The target is a DUF4844 domain-containing protein from Caulobacteraceae.

Target sequence: MESYLIDPPADVIQRLDDLLATPKFAADGVLYSGIGDQVAREAAEAIVNAAIAKVRDIIGEPTNSTTVLEIFKAGLQRLDLMDTEDRERAACHIEEIMDCIGLESSQGLLNAFVYGFDVSDLAP

Starting nanobody, numbered sequentially along the chain: QVQLVESGGGVVQTGDSLMLSCTVSGHTSSVKAIGWFRQTPRKQREFVAAIKWSTGTTIYGNSVKGRFTVSRDNAKNMVYLRMNSLKPEDTAVYFCAVARAWLDGTVEEERYDYWGQGTQVTVSS

Structure prediction before any mutation:
């Protein structure tokens, strides 16, 4: 995995706070049906929110792309999602974090997660 | 629902340029990527280019890289495909399509949920 310094937008903290407040894995009434079981939805949401919080904690200092990708990898490894649609939605939530901080590529991490490859084998 | 309408197709000569437009309407807040694909009668649908809706990040198929440029106007809900240095092998029906995930650049047509009707581009020798 390629390492470089992330160049976040000036309002990165506000963007991450807004993302923290956004429901995760809920039905959107359009394309995504949501995780129906409320306990499972809240558990998956907590994992994504922990990743957002960890990124928020470090992004105020010079931050390498690989440090953030390791945070994402750890979060994705904790997600117990059987449904491809739910895995895709998890990857979309991670992409939203990437958008907040100006990280342009997951370097294959998100595709590996969605298609069910073991992400523990991918280097940051 | 999301609806897509392509326009700008036509007949041009080898070496000409042409710009296609894709207008996106409906539930546009769910759009994550817009892709361009092309189809000839005898071949599988080929990936041309895609753009990430939120950031404008682009990817291109190998056969068009350096010649085609995709861009967006999110205020108008439009995506453009500028095609330069056109060749007879670029003759096809061009479709725009919407994906619900980017995933570092989605080239697989199976990942695109909504498709336009297509616009014909014909490049004469």
């Amino acid at each position: 995995m390629e390492s470089y310094l992330i160049d976040p937008p000036a309002d990165v903290i506000q963007r991450l706070d807004d993302l923290l407040a956004t429901p995760k894995f809920a039905a959107d009434g359009v394309l995504y049906s949501g995780i129906g079981d409320q306990v499972a939805r809240e558990a998956a949401e907590a994992i994504v929110n922990a990743a957002i919080a960890k990124v928020r904690d470090i992004i105020g200092e010079p931050t390498n792309s690989t440090t953030v990708l390791e945070i994402f990898k750890a979060g994705l490894q904790r997600l117990d999602l059987m449904d491809t649609e739910d895995r895709e939605r998890a990857a979309c939530h991670i992409e939203e974090i990437m958008d907040c901080i100006g990280l342009e590529s997951s370097q294959g991490l998100l595709n590996a997660f969605v298609y069910g490859f073991d992400v523990s084998d991918l280097a940051p | 629902q999301v609806q897509l309408v392509e326009s700008g197709g036509g007949v041009v000569q080898t070496g000409d340029s042409l710009m296609l437009s894709c207008t996106v309407s409906g539930h546009t807040s769910s759009v994550k990527a817009i892709g361009w694909f092309r189809q000839t009668p005898r071949k599988q649908r080929e990936f041309v280019a895609a753009i990430k809706w939120s950031t404008g990040t682009t990817i291109y198929g190998n056969s068009v890289k350096g010649r085609f440029t995709v861009s967006r106007d999110n205020a108008k809900n439009m995506v453009y495909l500028r095609m330069n240095s056109l060749k007879p092998e670029d003759t096809a029906v061009y479709f725009c399509a919407v994906a619900r995930a980017w995933l570092d650049g989605t080239v697989e047509e199976e990942r695109y949920d909504y498709w336009g009707q297509g616009t014909q581009v014909t490049v004469s020798s």

Nothing here was measured experimentally; all structures and effects on binding are computed predictions.

## Variant 1: Arg100Asn

Arg100, in the nanobody's CDR3, packed against target Leu31 and formed salt bridges with Glu85 and Glu88. Replacing it with asparagine was predicted to be harmless but no help, so the starting design remained the reference. Asn100 kept only the Leu31 contact, while binder Lys52 gained packing against target Glu95, and binder Leu103 against Ala91. Those additions may have offset the lost salt bridges.

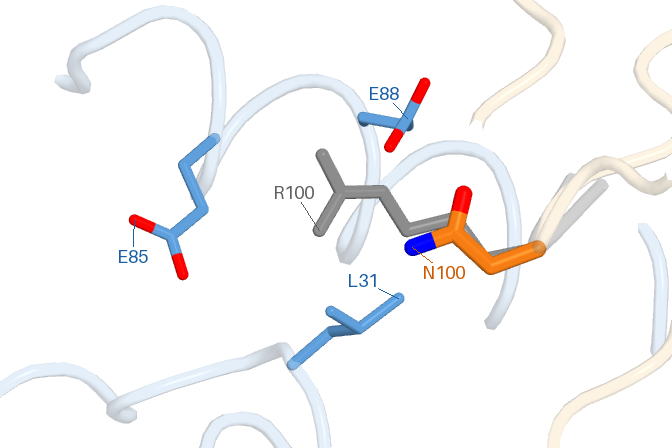
Arg100Asn with target Leu31, Glu85 and Glu88, showing the old side chain in gray, the new one in orange and target residues in blue. These views use one predicted model apiece and draw its polar contacts as dashes; the text goes by what most predictions agree on, which may be fewer bonds.

## Variant 2: Ala101Asp

Next along CDR3, Ala101 rested against Glu88 on a target helix. With aspartate there, the modelled interaction became far weaker, and the edit was dropped. No reliable binding pose emerged. A carboxylate so near Glu88 and Glu95 would probably be repelled, and the extra bulk may also have been hard to accommodate.

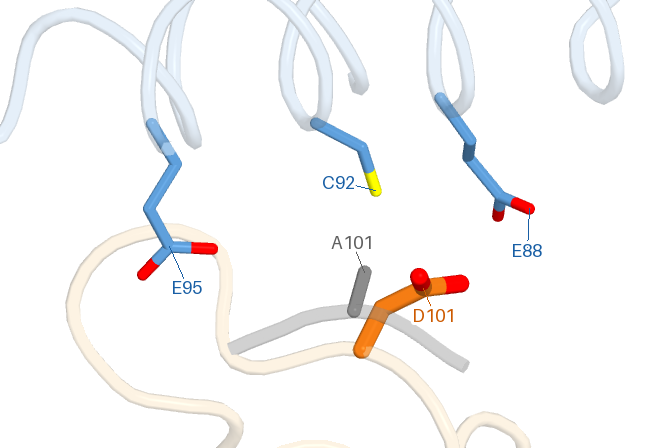
Ala101Asp with target Glu88, Cys92 and Glu95.

## Variant 3: Arg111Leu

The binder's Arg111, later in CDR3, hydrogen-bonded to target Tyr115. Changing it to leucine was predicted to be helpful, and this variant became the reference. Leu111 only grazed Glu88 and Tyr115, but binder Thr106 gained a hydrogen bond to the target's Asn111. The benefit may therefore have been indirect, with the loop settling better once the long, charged side chain was gone.

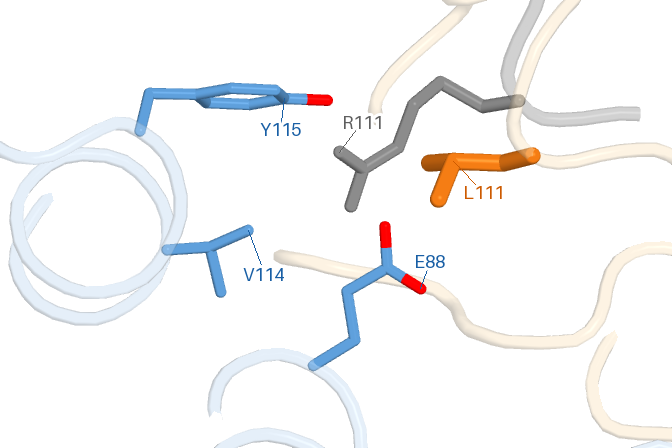
Arg111Leu with target Glu88, Val114 and Tyr115.

## Variant 4: Leu103Ile

Leu103 in CDR3 packed against target Val114 and made backbone hydrogen bonds with Glu95 and Asn111. Its isomer, isoleucine, weakened the modelled interaction and was not kept.

Ile103 touched target Ala91, Leu110, Asn111 and Val114 and retained the bond to Asn111, but lost the one to Glu95. Binder Lys52 gained a salt bridge with Glu95, while binder Asp104 stopped packing against Ser105. Branching next to the backbone may have shifted the loop, at a cost that wider packing could not repay.

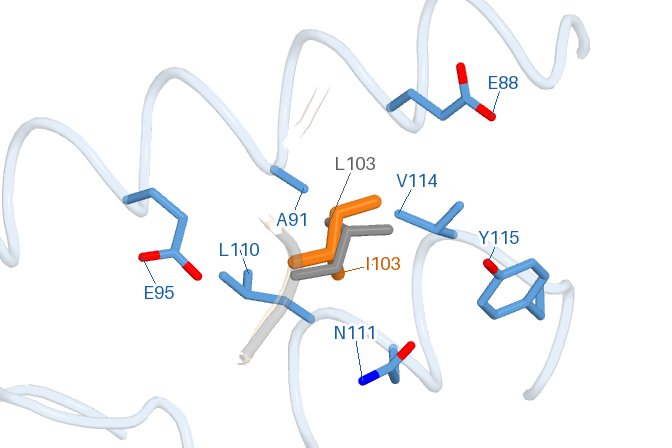
Leu103Ile with target Ala91, Glu95, Leu110, Asn111 and Val114.

## Variant 5: Ser30Gly

In CDR1, Ser30 lay against Val30 and Leu31 of a target loop. The edit to glycine was predicted to be harmful, so serine stayed.

Gly30 merely brushed target Glu88. Although binder Lys52 picked up a salt bridge with Glu95, binder Ser54 lost its hydrogen bond to Asp99, and Leu103 lost its backbone bonds to Glu95 and Asn111. Such scattered changes suggest that a more flexible CDR1 let the whole nanobody shift.

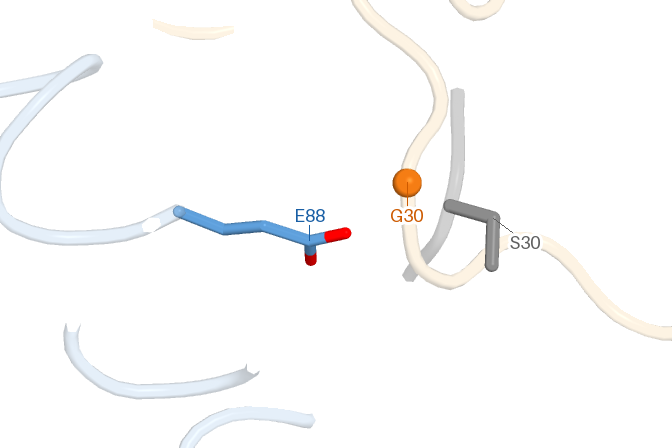
Ser30Gly with target Glu88, the old binder laid onto the new pose.

## Variant 6: Lys32Met

Lys32, also in CDR1, packed against target Cys92 and formed a salt bridge with Glu96, while lying near the positive charge of Arg89. Methionine left the modelled interaction about as strong as before, and the reference stood.

Met32 made no stable target contact. Its neighbour Val31 now packed against Cys92, Glu95 and Glu96, while binder His27 and Ser30 lost their hold on the target loop. Giving up an attraction and a repulsion together, with this repacking, may have come out roughly even.

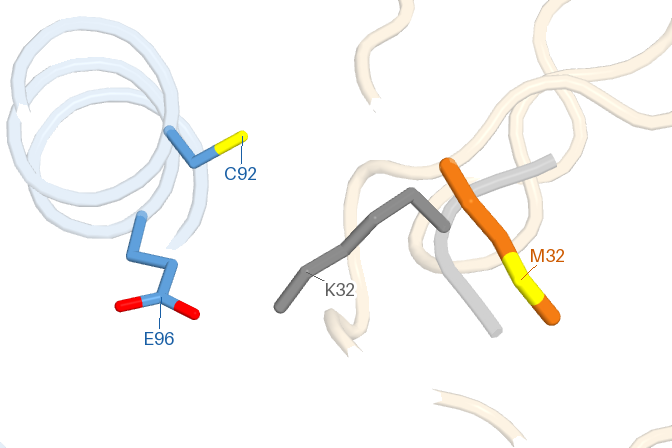
Lys32Met with target Cys92 and Glu96.

## Variant 7: Glu108Met

Glu108 in CDR3 had no persistent contact with the target. When it became methionine, the modelled interaction grew stronger, and the edit joined Arg111Leu in the reference. Met108 packed against target Tyr115. A flexible, nonpolar side chain suits an aromatic ring, and removing a negative charge may also have eased the approach to this acidic surface.

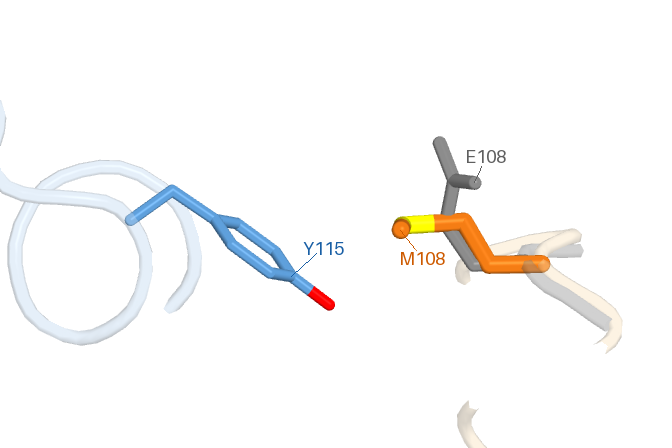
Glu108Met with target Tyr115.

## Variant 8: Arg100Asn

Asparagine was tried again at position 100, now alongside Leu111 and Met108. In this reference, Arg100 packed against target Leu31 and Glu88 and formed a salt bridge with the latter. The edit was predicted to be very harmful and was rejected.

Asn100 made only glancing contact with target Leu31, Arg89 and Cys92. Binder Trp102 gained a backbone hydrogen bond to Glu95, but binder Ser30 came away from Leu31, and Thr55 from Asp99. Since the same edit had been harmless earlier, the altered CDR3 may have depended more on arginine to hold its position.

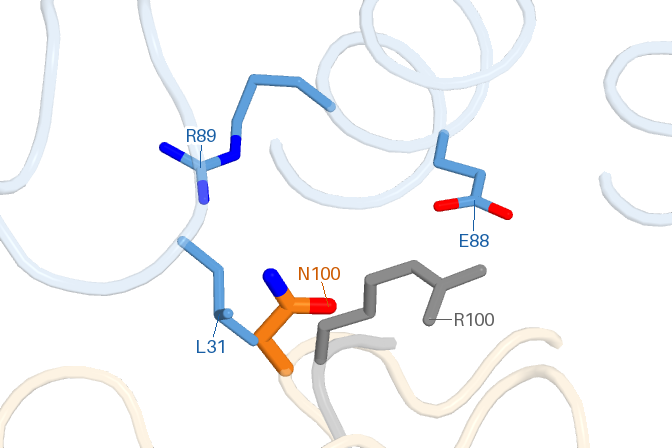
Arg100Asn with target Leu31, Glu88 and Arg89.

## Variant 9: Asp104Lys

Asp104 in CDR3 packed against Ser105 and Ser106 of a target loop, hydrogen-bonding to Ser106 and to the backbone of Ser106 and Gly108. It also made a backbone hydrogen bond with Glu95, despite their like charges. Reversing its charge with lysine made the modelled interaction much weaker, and aspartate was retained.

The variant could not be placed on the target with confidence. Lysine might seem a good partner for Glu95, but it cannot accept hydrogen bonds from backbone amides as a short carboxylate can, and that local fit probably mattered more.

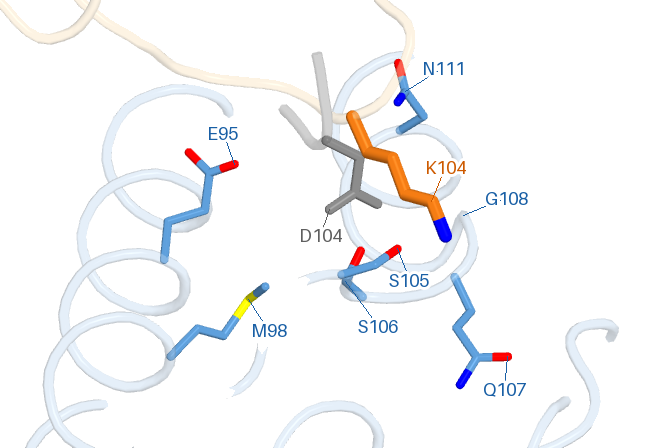
Asp104Lys with target Glu95, Ser105, Ser106 and Gly108, the variant laid onto the earlier design's pose.

## Variant 10: Lys52Thr

From CDR2, Lys52 formed a salt bridge with Asp99 on a target helix. Threonine in its place was predicted to be severely harmful and was discarded. The variant had no dependable pose, plausibly because a short, neutral side chain could neither reach Asp99 nor balance its charge.

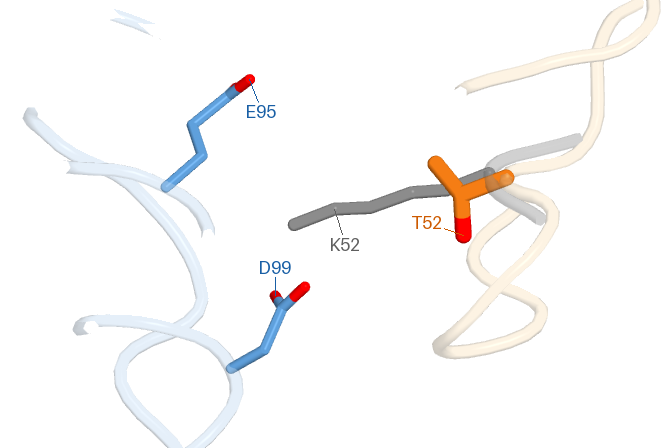
Lys52Thr with target Glu95 and Asp99, the variant laid onto the earlier design's pose.

## Variant 11: Ala99Tyr

The binder's Ala99, early in CDR3, only just touched target Leu31. Enlarging it to tyrosine sharply weakened the modelled interaction, leaving the reference unchanged. Tyr99 found no lasting target contact, so the contacts explain little. The ring may have crowded the base of CDR3 and disturbed its shape.

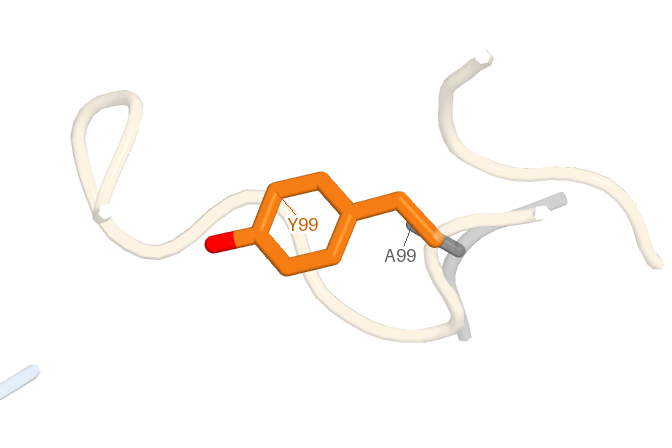
Ala99Tyr, with no target residue close enough to be drawn.

## Variant 12: Lys52Phe

Lys52, the CDR2 partner of target Asp99, was next changed to phenylalanine. The modelled interaction was far weaker, and lysine stayed. Again no convincing pose was found. With both a small polar residue and a large aromatic one faring badly, the likeliest common cause was the missing positive charge beside Asp99 and Glu95.

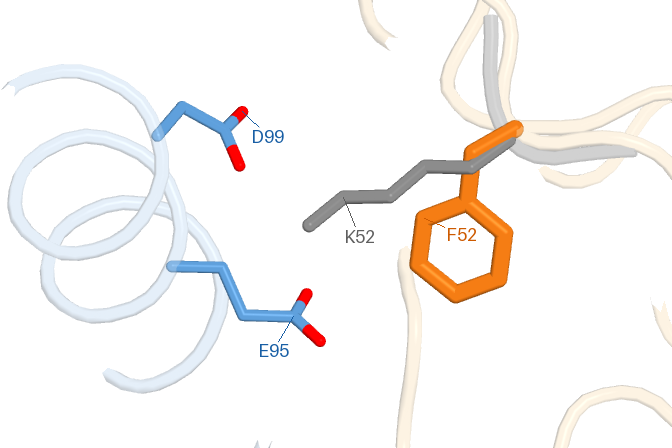
Lys52Phe with target Glu95 and Asp99, the variant laid onto the earlier design's pose.

## Variant 13: Leu103Phe

By now, binder Leu103 packed against target Tyr115 as well as Val114, and still made its backbone bonds with Glu95 and Asn111. Phenylalanine here was predicted to be harmful and was not carried forward.

Phe103 spread across target Glu88, Ala91, Leu110, Asn111, Val114 and Tyr115, but both backbone bonds disappeared. So did the links from binder Asp104 to Glu95 and from Ser54 and Thr55 to Asp99. New contacts elsewhere, including a salt bridge from Lys52 to Glu95, did not compensate. The ring probably pushed the loop out of hydrogen-bonding position.

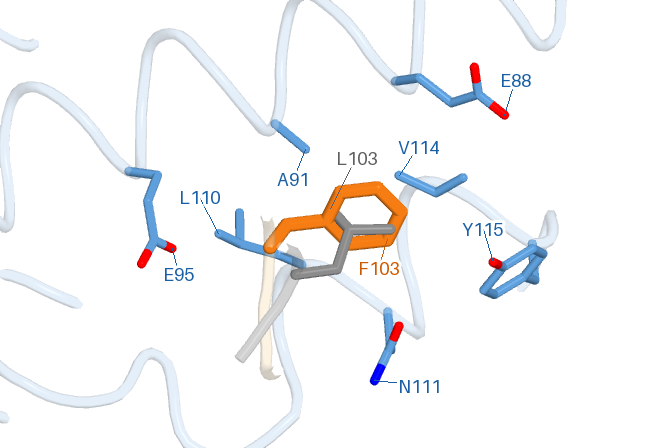
Leu103Phe with target Glu88, Ala91, Leu110, Asn111, Val114 and Tyr115.

## Variant 14: Ala101Val

In this reference, Ala101 of CDR3 lightly touched target Cys92. The modelled interaction weakened with valine, so alanine was kept. Val101 packed against Cys92 and binder Leu103 reached target Leu110, but binder Arg100 lost contact with Leu31, and Lys32 moved away from Arg89. Taken with the aspartate result, this suggests little room for anything larger than a methyl group.

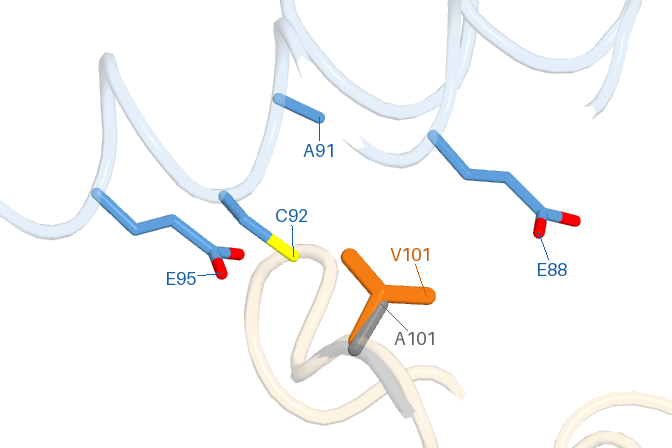
Ala101Val with target Glu88, Ala91, Cys92 and Glu95.

## Variant 15: Thr106Asn

Thr106 in CDR3 hydrogen-bonded to target Asn111. Exchanging it for asparagine was predicted to be helpful, and the edit entered the reference beside Leu111 and Met108.

Asn106 kept that bond. Binder Ser30 gained packing against target Asp28, and binder Val98 against Leu31, while Ser30 and Arg100 left Leu31. The amide may offer better hydrogen-bond geometry, though the contacts do not clearly account for the gain.

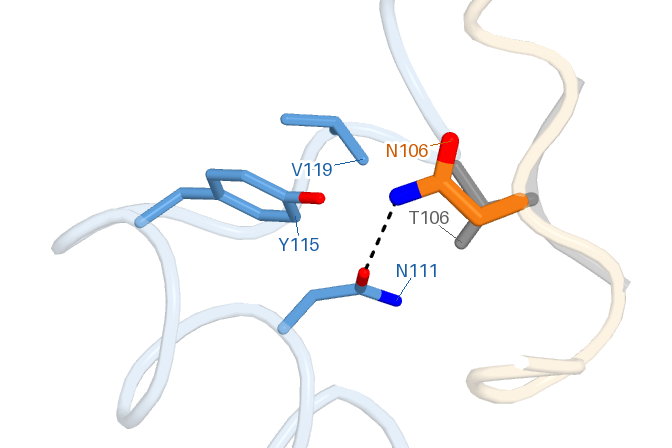
Thr106Asn with target Asn111, Tyr115 and Val119.

## Variant 16: Trp102Ile

Trp102 in CDR3 packed against target Glu95. Substituting isoleucine was predicted to do great harm, and the edit was set aside. No trustworthy pose remained. Hydrophobicity alone was apparently insufficient: the broad indole ring may both cover the helix surface and brace the neighbouring loop residues.

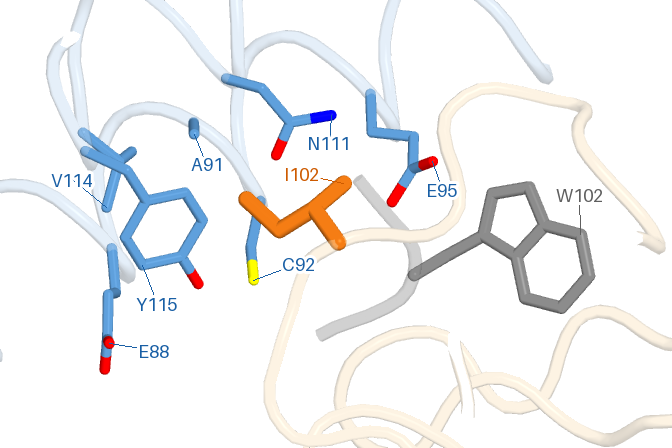
Trp102Ile with target Glu88, Ala91, Cys92 and Glu95.

## Variant 17: Leu103Ile

Isoleucine was revisited with Asn106 in place, where binder Leu103 still packed against target Val114 and Tyr115 and made backbone bonds with Glu95 and Asn111. This time the modelled interaction became much weaker, and the reference kept leucine.

Ile103 packed against target Glu88, Ala91, Leu110, Asn111 and Val114, but lost Tyr115 and both backbone bonds. Binder Lys52 again paired with Glu95, and Asp104 gained a bond to the Leu110 backbone while leaving Ser105; contacts around Asp28 and Leu31 also reshuffled. Every replacement at position 103 lost the backbone bond to Glu95, suggesting that leucine's shape kept the loop aligned.

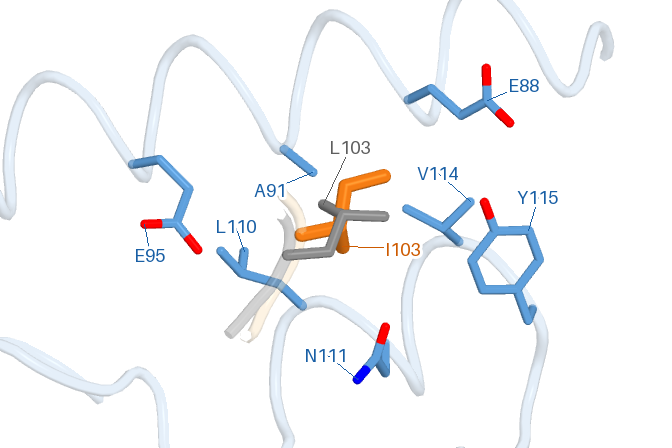
Leu103Ile with target Glu88, Ala91, Leu110, Asn111 and Val114.

## What the target wants

The best design combined Thr106Asn, Glu108Met and Arg111Leu. Its predicted interaction was far stronger than that of the starting nanobody, and its interface was modelled with confidence.

Final sequence: QVQLVESGGGVVQTGDSLMLSCTVSGHTSSVKAIGWFRQTPRKQREFVAAIKWSTGTTIYGNSVKGRFTVSRDNAKNMVYLRMNSLKPEDTAVYFCAVARAWLDGNVMEELYDYWGQGTQVTVSS

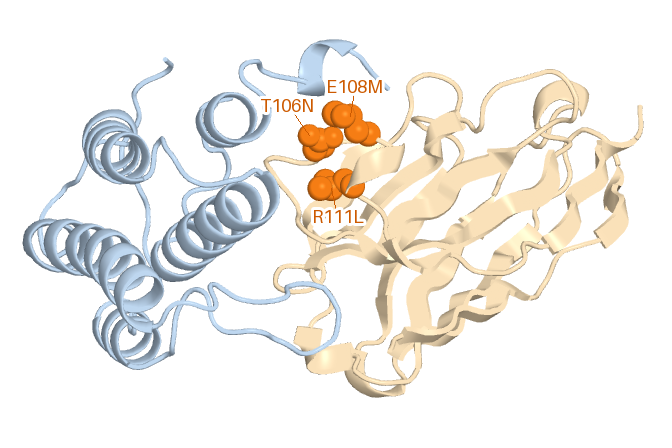
The final complex, with the target in pale blue, the binder in pale orange and side chains that differ from the start as orange spheres.

The predictions favor a closely fitted CDR3 core: a broad aromatic Trp102 against target Glu95, Leu103 against Val114 and Tyr115 with its backbone bonds intact, and Asp104 bonded to the loop at Ser106 and Gly108. They also favor positive side chains facing the acidic helix, with Lys52 at target Asp99 and, in the improved loop, Arg100 at Glu88. The salt bridge from binder Lys32 to Glu96 appeared dispensable.

The gains came later in CDR3, from an amide at position 106 bonded to target Asn111 and from nonpolar residues replacing charges at 108 and 111. Neither Met108 nor Leu111 held a firm target contact in the final model, so their benefit may be partly indirect.

The predictions argue against enlarging binder Ala99 or Ala101, putting glycine at 30, removing the charge at 52 or reversing it at 104. Above all, they discourage trading backbone hydrogen bonds for extra packing, since at position 103 touching more of the target repeatedly gave a weaker modelled interaction.